The nanobody covers a largely hydrophobic surface on a FeoA-like ferrous iron transport protein from Bacillaceae. An exposed strand edge runs through the site, flanked by a helix and a loop rich in proline and glycine, with arginines around the rim.

Target: MTLTELKEGESAYITTLEGVQQLVKKRLLHIGLDEGSYVTLHRILPIGGPCLLECSGQMIGIRRKDARKIKVKKI

Starting nanobody: EVQLVESGGGLVQAGDSLRLSCTASGRTSSIAIAAWFRQAPGKEREFVSVIYLRDGTTDYADSVRGRFSISADSAKNTVYLQMNSLKPEDTAVYYCAVFLRLPDDPDGVFVTNAHWGQGTQVTVSS

Modelled complex:
């Protein structure tokens, strides 16, 4: 499933970033978000706004179109 | 670089109101989105409210919708959270967060970390 298919407040592990645009993937890795990271989807903001997610105590905003490319697995 | 200072927290009784303020300094013209989060003892940090500064669009967590109101005063570089009809369940440290617009992302936040304030304690006694 993709990150954007989580319900708000749900957590999951990132399984792959293969579909993510290379520049975006590089920026995610710089902030410490990689395959195997445990993330919480806090909110998908309205009107095409970003997804707010938390990883390791950091709050991250990512464009919805990029978040659709992140694969995750719920526990 | 942006610095955030929250204020307005305190101890109140159930049913009371408080207004939280978050004042930004530094490169405030790059702020695209401001948000409030809260964290109760022993719990994960949770989303409370958000405002898009370009058009004033807002959103709220279901637990506070109808009771809390977010607003902004761009002249003062300040974001407010008006909290009405407070309940003991609203007891938490409240954090202001902002997301900056990147130069190559004209419509919003790209991959970036939030900038956080130090937090302000809100305690609601029954």
């Amino acid at each position: 499933m993709t990150l954007t298919e989580l319900k708000e407040g749900e957590s999951a592990y990132i399984t792959t970033l293969e579909g993510v645009q290379q520049l975006v993937k590089k920026r995610l890795l710089h902030i410490g978000l990689d395959e195997g990271s445990y993330v919480t989807l806090h909110r998908i903001l309205p009107i095409g706004g970003p997804c707010l997610l938390e990883c390791s105590g950091q709050m991250i905003g990512i464009r919805r179109k990029d978040a659709r490319k992140i694969k995750v697995k719920k526990i | 670089e942006v610095q955030l200072v929250e204020s307005g927290g305190g101890l109140v009784q159930a049913g009371d109101s408080l207004r939280l303020s978050c004042t930004a300094s530094g490169r405030t013209s790059s702020i695209a989105i401001a948000a409030w989060f809260r964290q109760a003892p022993g719990k994960e940090r949770e989303f409370v409210s958000v405002i898009y500064l370009r058009d004033g669009t807002t959103d709220y967590a279901d637990s506070v919708r109808g009771r809390f109101s977010i607003s902004a005063d761009s002249a003062k570089n300040t974001v407010y959270l008006q909290m009405n009809s407070l309940k003991p369940e609203d007891t938490a440290v409240y954090y202001c967060a902002v997301f900056l617009r990147l130069p190559d992302d004209p419509d919003g936040v790209f991959v970036t970390n939030a900038h956080w304030g130090q937090g302000t304690q809100v305690t609601v006694s029954s």

All structures and outcomes here come from computation, not measurement. Numbering is sequential along each chain rather than by an antibody scheme.

At the start, CDR3 pairs its backbone with target Met59 and Gly61 and reaches the helix at Val24, Arg27 and Leu28. CDR2 covers the loop, and binder Asp59 forms a salt bridge with target Arg43. Each trial mutates the working design, the best nanobody so far, and is judged against it. Only improvements carry forward.

## Trial 1

Aspartate in place of Thr57, phenylalanine in place of Asp105, glycine in place of Val109 and histidine in place of Asn113 are predicted to diminish binding. Asn113 hydrogen-bonds to target Gln58 in the working design, while the other three only graze the surface. The variant cannot be placed reliably, so the cause stays open.

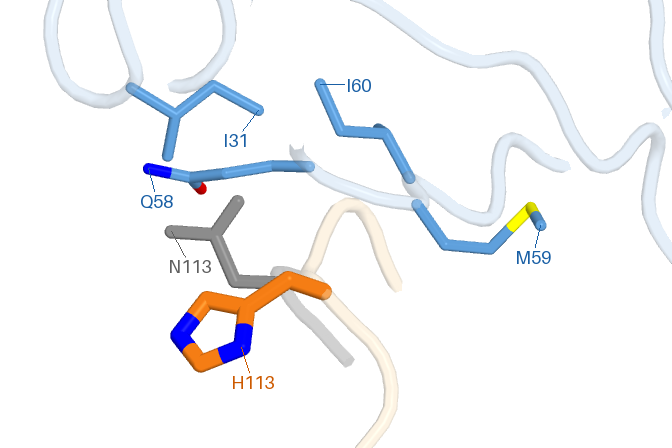
Histidine (orange) in place of Asn113 (gray), with target Ile31, Gln58, Met59 and Ile60 (blue). Here and below, any dashes link polar atoms that lie close in one sampled model; a bond that most other predictions lack is treated as absent in the text.

## Trial 2

Alanine in place of Leu102 and isoleucine in place of Val111 leave computed binding about unchanged. Position 111 gives up its packing against target Arg27 and Leu28, and position 102 stays peripheral. New CDR2 contacts with target Pro46 and Leu52 may compensate.

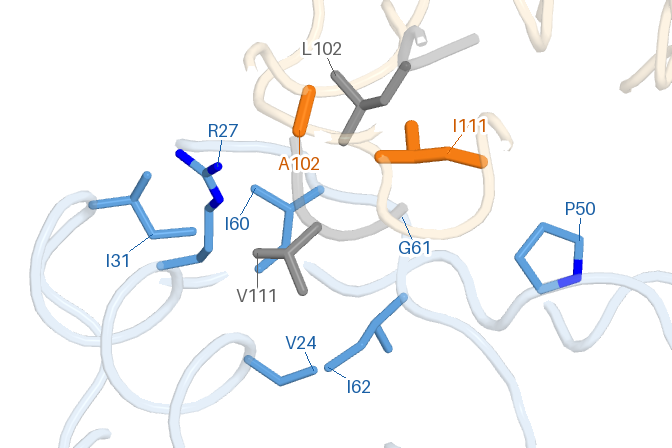
Mutations to Ile111 and Ala102, with target Arg27 and Gly61.

## Trial 3

Isoleucine in place of Phe110 and serine in place of Thr112 are predicted to boost binding, and both are kept. Ile110 loses the ring's contact with target Arg27 but still packs against Val24 and Arg63, adding a backbone hydrogen bond to the latter. Ser112 preserves the bond to target Gly61. The smaller pair may let CDR3 lie better along the strand.

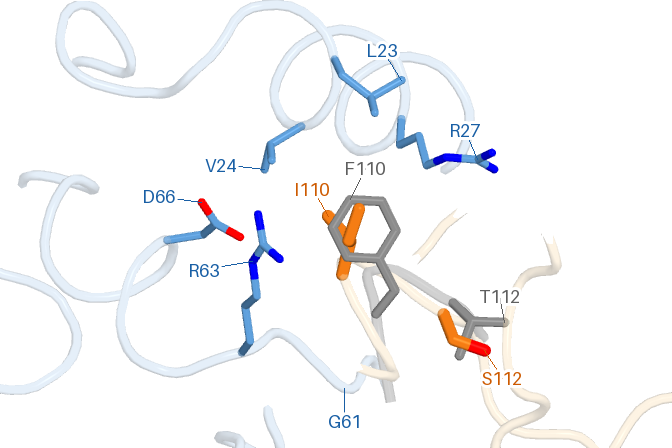
Mutations to Ile110 and Ser112, with target Val24, Gly61 and Arg63.

## Trial 4

Leucine in place of each of Ile33, Val109 and Ile110, with lysine in place of Asn113, is computed to be roughly neutral. Leu33 stays against target Pro50, Leu109 joins it, and Leu110 touches more of the helix while keeping its backbone bond. Lys113 loses the hydrogen bond to target Gln58 and the contact with Ile31, perhaps cancelling those gains.

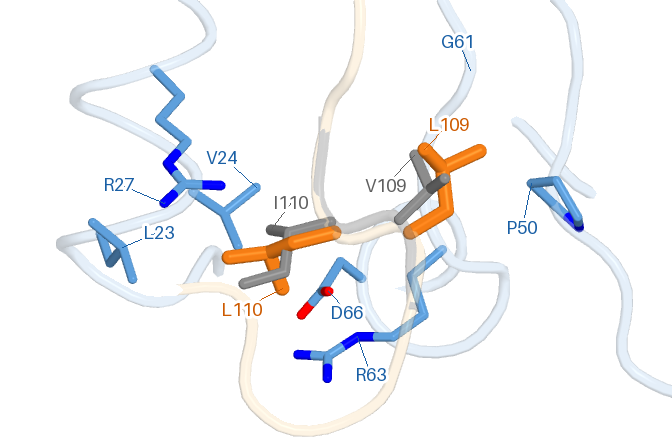
Mutations to Leu109 and Leu110, with target Val24, Pro50 and Arg63.

## Trial 5

With arginine in place of Tyr52, leucine in place of Phe99 and phenylalanine in place of Val109, computed binding goes up, and all three carry forward. Arg52 trades ring packing for hydrogen bonds to the target backbone at Pro46 and Gly49, a natural use of its guanidinium group. Phe109 reaches target Pro50 and Ile62, where valine made little contact. These gains may outweigh the thinner packing of Leu99, which retains only target Met59.

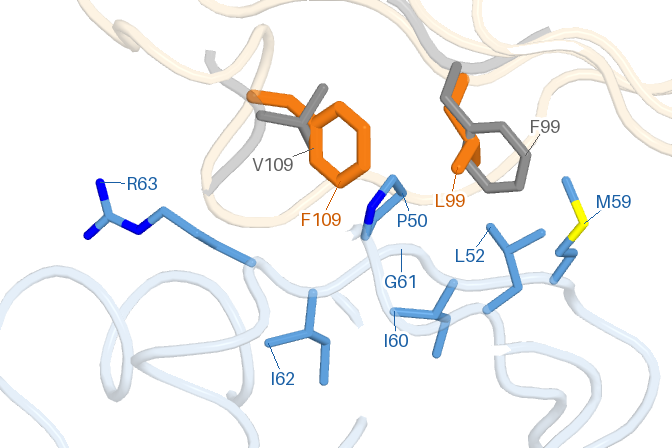
Mutations to Leu99 and Phe109, with target Pro50, Met59 and Ile62.

## Trial 6

Proline in place of Val50 and tyrosine in place of Asn113 are computed to be unfavorable. Proline meets target Leu45 and Leu52 just as valine does, and tyrosine, like asparagine, only skims the strand. The contacts do not explain the decline.

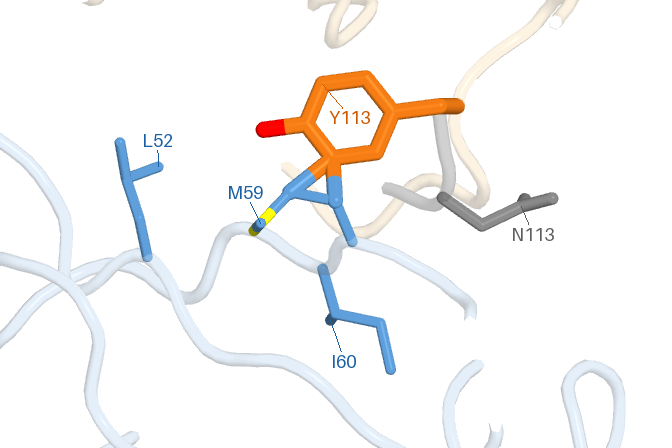
Mutation to Tyr113, with target Leu52, Met59 and Ile60 and the old binder overlaid on the new pose.

## Trial 7

Phenylalanine in place of Ala35, valine in place of Arg52, aspartate in place of Val111 and isoleucine in place of Asn113 are predicted to diminish binding greatly. Val52 cannot make arginine's hydrogen bonds, and Asp111 loses contact with target Arg27 and Leu28. Either loss could matter, despite Phe35 reaching target Leu45 and Leu52.

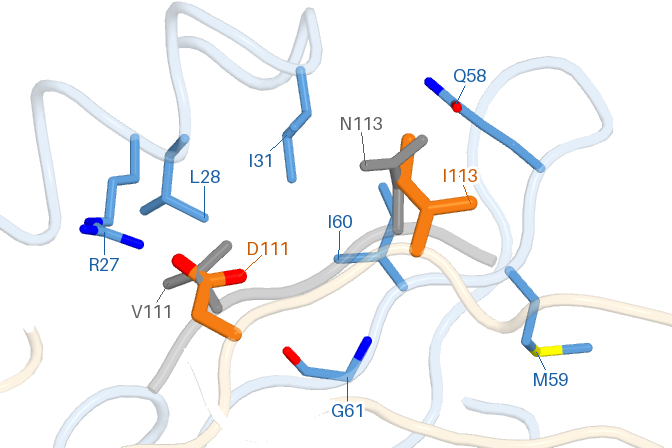
Mutations to Asp111 and Ile113, with target Arg27, Leu28 and Met59.

## Trial 8

With aspartate in place of Leu102 and leucine in place of Phe109, the nanobody is predicted to bind worse. Asp102 gains a salt bridge to target Arg27, but position 109 moves from target Pro50 and Ile62 to Val24 and Arg63. A charge pair at the rim may be poor compensation for the ring's packing.

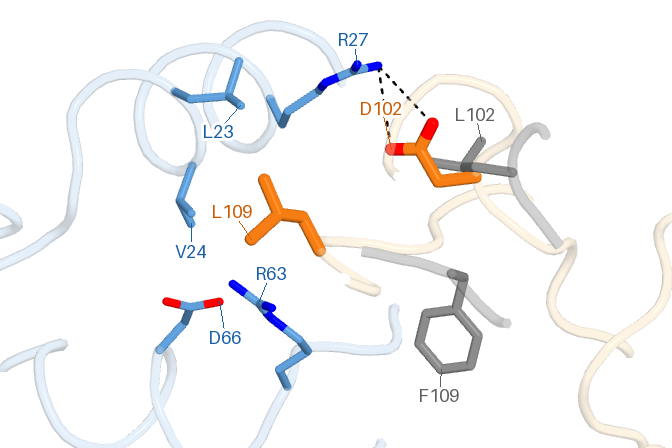
Mutations to Asp102 and Leu109, with target Val24, Arg27 and Arg63 and the old binder overlaid on the new pose.

## Trial 9

Lysine in place of Arg52 and tyrosine in place of each of Leu99, Phe109 and Ala114 send computed binding sharply down. All three tyrosines find contacts along the strand, but Lys52 rests on target Leu45 without bonding to the loop. That loss, with several contacts shed elsewhere, may account for the fall.

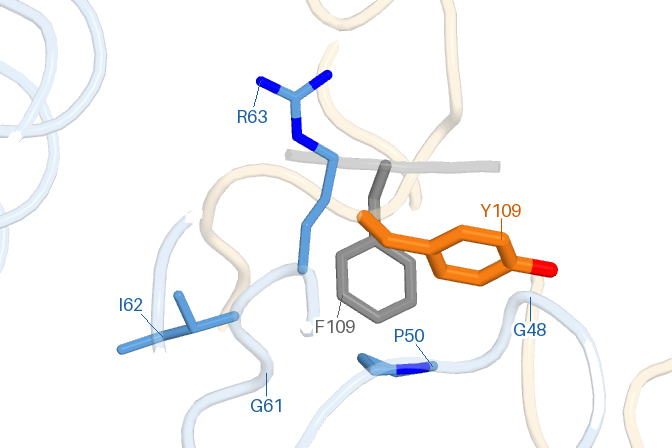
Mutation to Tyr109, with target Pro50 and Arg63.

## Trial 10

Proline in place of Val50, serine in place of Asp55, phenylalanine in place of Leu99 and tyrosine in place of Asn113 are computed to be favorable, and all enter the working design. Phe99 again spans target Leu52, Met59, Ile60 and Gly61, and Tyr113 now meets target Ile31. The proline and tyrosine were unfavorable together in trial 6 and Ser55 makes no lasting contact, so the restored ring is the likeliest contributor, though it is not tested alone.

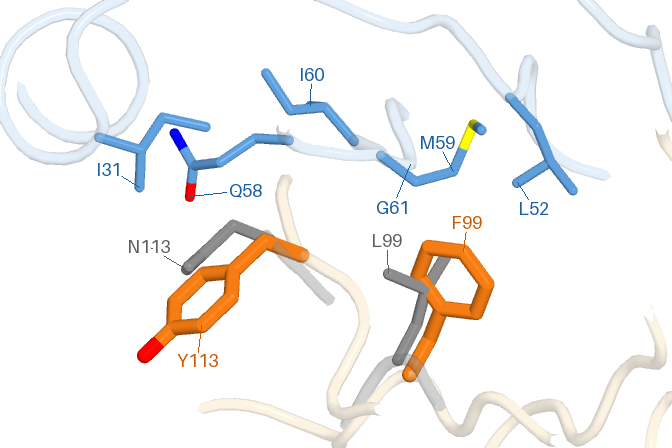
Mutations to Phe99 and Tyr113, with target Ile31, Leu52 and Met59.

## Trial 11

Phenylalanine in place of Ile110 and threonine in place of Ser112 are predicted to diminish binding substantially. This reversal of trial 3 touches more of the helix but forfeits the backbone bond to target Arg63, suggesting that strand pairing matters more than added bulk.

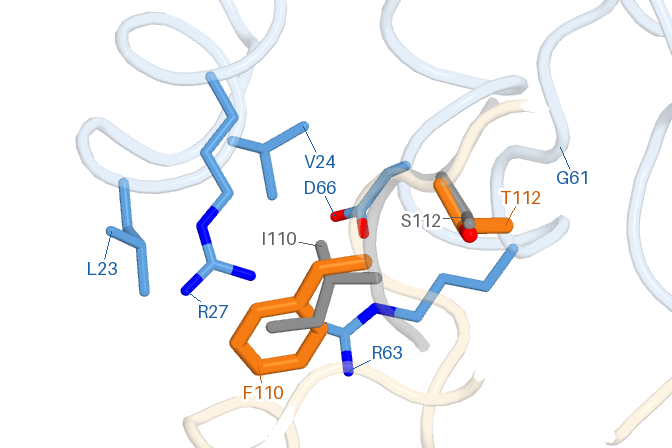
Mutations to Phe110 and Thr112, with target Leu23, Gly61 and Arg63.

## Trial 12

With serine in place of Arg52, leucine in place of Phe99, glutamine in place of Phe109 and isoleucine in place of Ala114, the design is predicted to bind far worse. No dependable pose emerges. Removing both rings and the loop-binding arginine is a plausible cause.

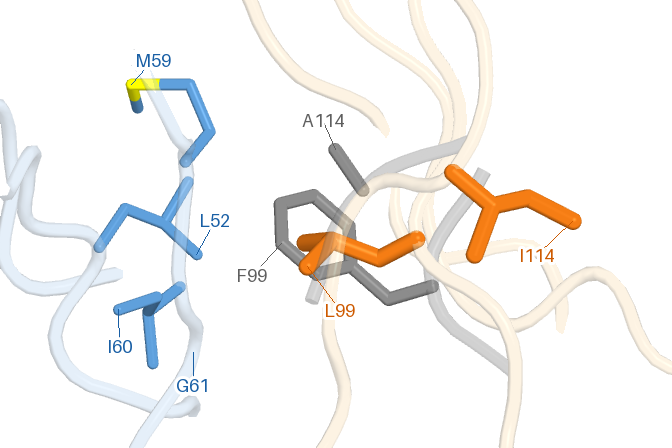
Mutations to Leu99 and Ile114, with target Leu52 and Met59.

## Trial 13

Leucine in place of Arg52, valine in place of Thr57 and histidine in place of both Phe99 and Ser112 are computed to be strongly unfavorable. The pose shifts: the new leucine and valine settle on target Ile47, His99 disengages, and His112 exchanges the backbone bond with target Gly61 for contacts with Ile31 and Gln58. The salt bridge to target Arg43 also breaks, so the damage seems distributed.

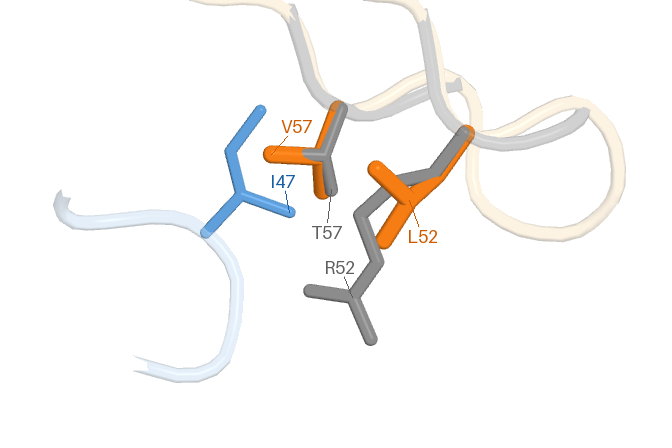
Binder mutations to Leu52 and Val57, with target Ile47 and the old binder overlaid on the new pose.

## Trial 14

With tryptophan in place of both Arg52 and Phe109, and alanine in place of Ile110, computed binding goes down steeply. Trp109 keeps phenylalanine's contacts, but Trp52 lies on the loop without hydrogen-bonding to it. Ala110 retains its backbone bond yet no longer packs against target Val24 and Arg63, so that bond alone appears insufficient.

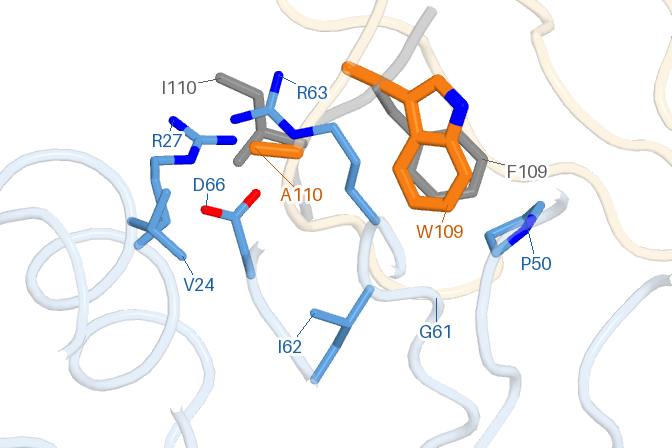
Mutations to Trp109 and Ala110, with target Val24, Pro50 and Arg63.

## Trial 15

Histidine in place of Arg52, valine in place of Ile110, asparagine in place of Val111 and tyrosine in place of Ala114 are predicted to diminish binding severely. The original residues hold the loop, helix and strand, but the variant's placement is too uncertain to show which contacts fail.

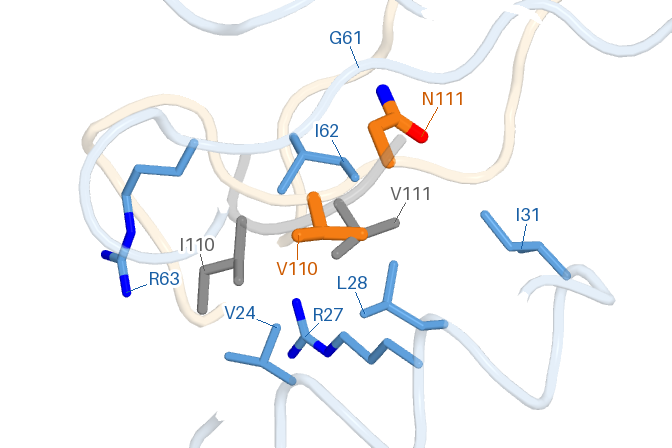
Mutations to Val110 and Asn111, overlaid on the earlier design's pose, with target Val24, Arg27 and Leu28.

## Trial 16

With leucine in place of Ile110 and alanine in place of Ser112, the nanobody is predicted to bind much worse. Ala112 still pairs with target Gly61, while Leu110 gains target Leu23 but loses the backbone bond to Arg63. Leucine kept that bond alongside Ser112 in trial 4, so the two positions may be coupled.

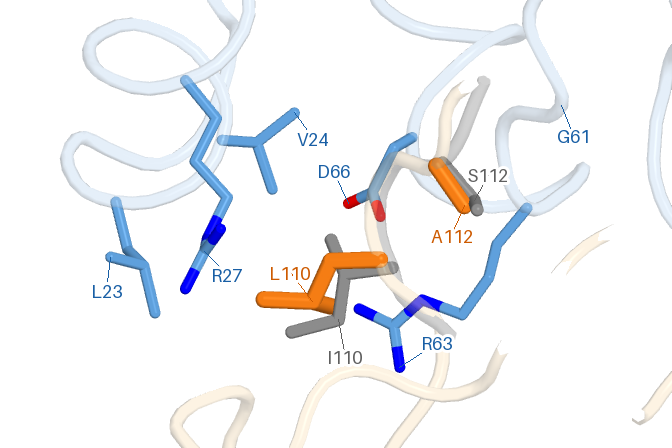
Mutations to Leu110 and Ala112, with target Leu23, Gly61 and Arg63.

## Trial 17

Valine in place of Pro50, tyrosine in place of Arg52, phenylalanine in place of Ile110 and threonine in place of Ser112 are computed to be highly unfavorable. Tyr52 keeps the hydrogen bond to target Pro46 but not Ile47. The backbone bond with target Arg63 passes from position 110 to Phe109, and Phe99 loses target Ile60 and Gly61, suggesting a less well seated CDR3.

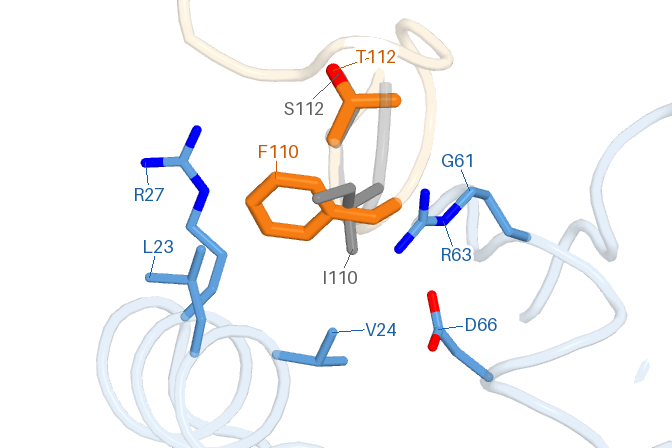
Mutations to Phe110 and Thr112, with target Val24, Gly61 and Arg63.

## What the target wants

The best design is that of trial 10, predicted to bind far better than the start. Its net changes are Pro50, Arg52, Ser55, Phe109, Ile110, Ser112 and Tyr113.

Final nanobody: EVQLVESGGGLVQAGDSLRLSCTASGRTSSIAIAAWFRQAPGKEREFVSPIRLRSGTTDYADSVRGRFSISADSAKNTVYLQMNSLKPEDTAVYYCAVFLRLPDDPDGFIVSYAHWGQGTQVTVSS

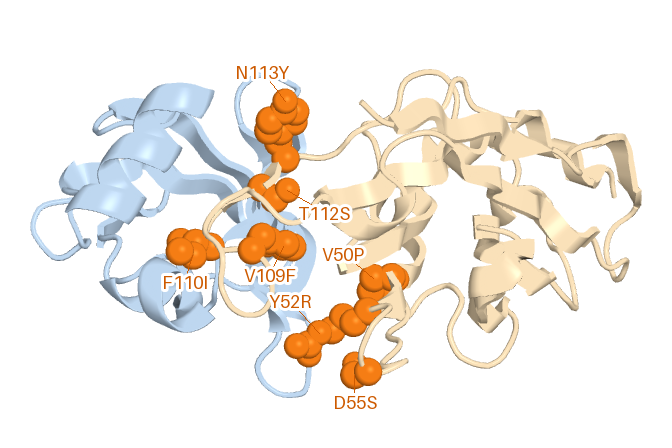
The final complex, with the target pale blue, the binder pale orange and side chains that differ from the start as orange spheres.

The predictions favor a CDR3 whose backbone pairs with target Arg63, Gly61 and Met59 through isoleucine at 110, serine at 112 and alanine at 114. Around that pairing they favor hydrophobic packing: Phe99 across the strand, Phe109 on target Pro50 and Val111 against the helix. In CDR2, they favor arginine at 52 donating hydrogen bonds to the loop backbone, with Asp59 holding target Arg43.

They disfavor the bulkier phenylalanine and threonine pair at 110 and 112. Replacing Arg52 or making position 111 polar also accompanies large predicted losses, though always among other mutations. On this surface, extra side-chain contacts seem a poor trade for hydrogen bonds to the target's backbone.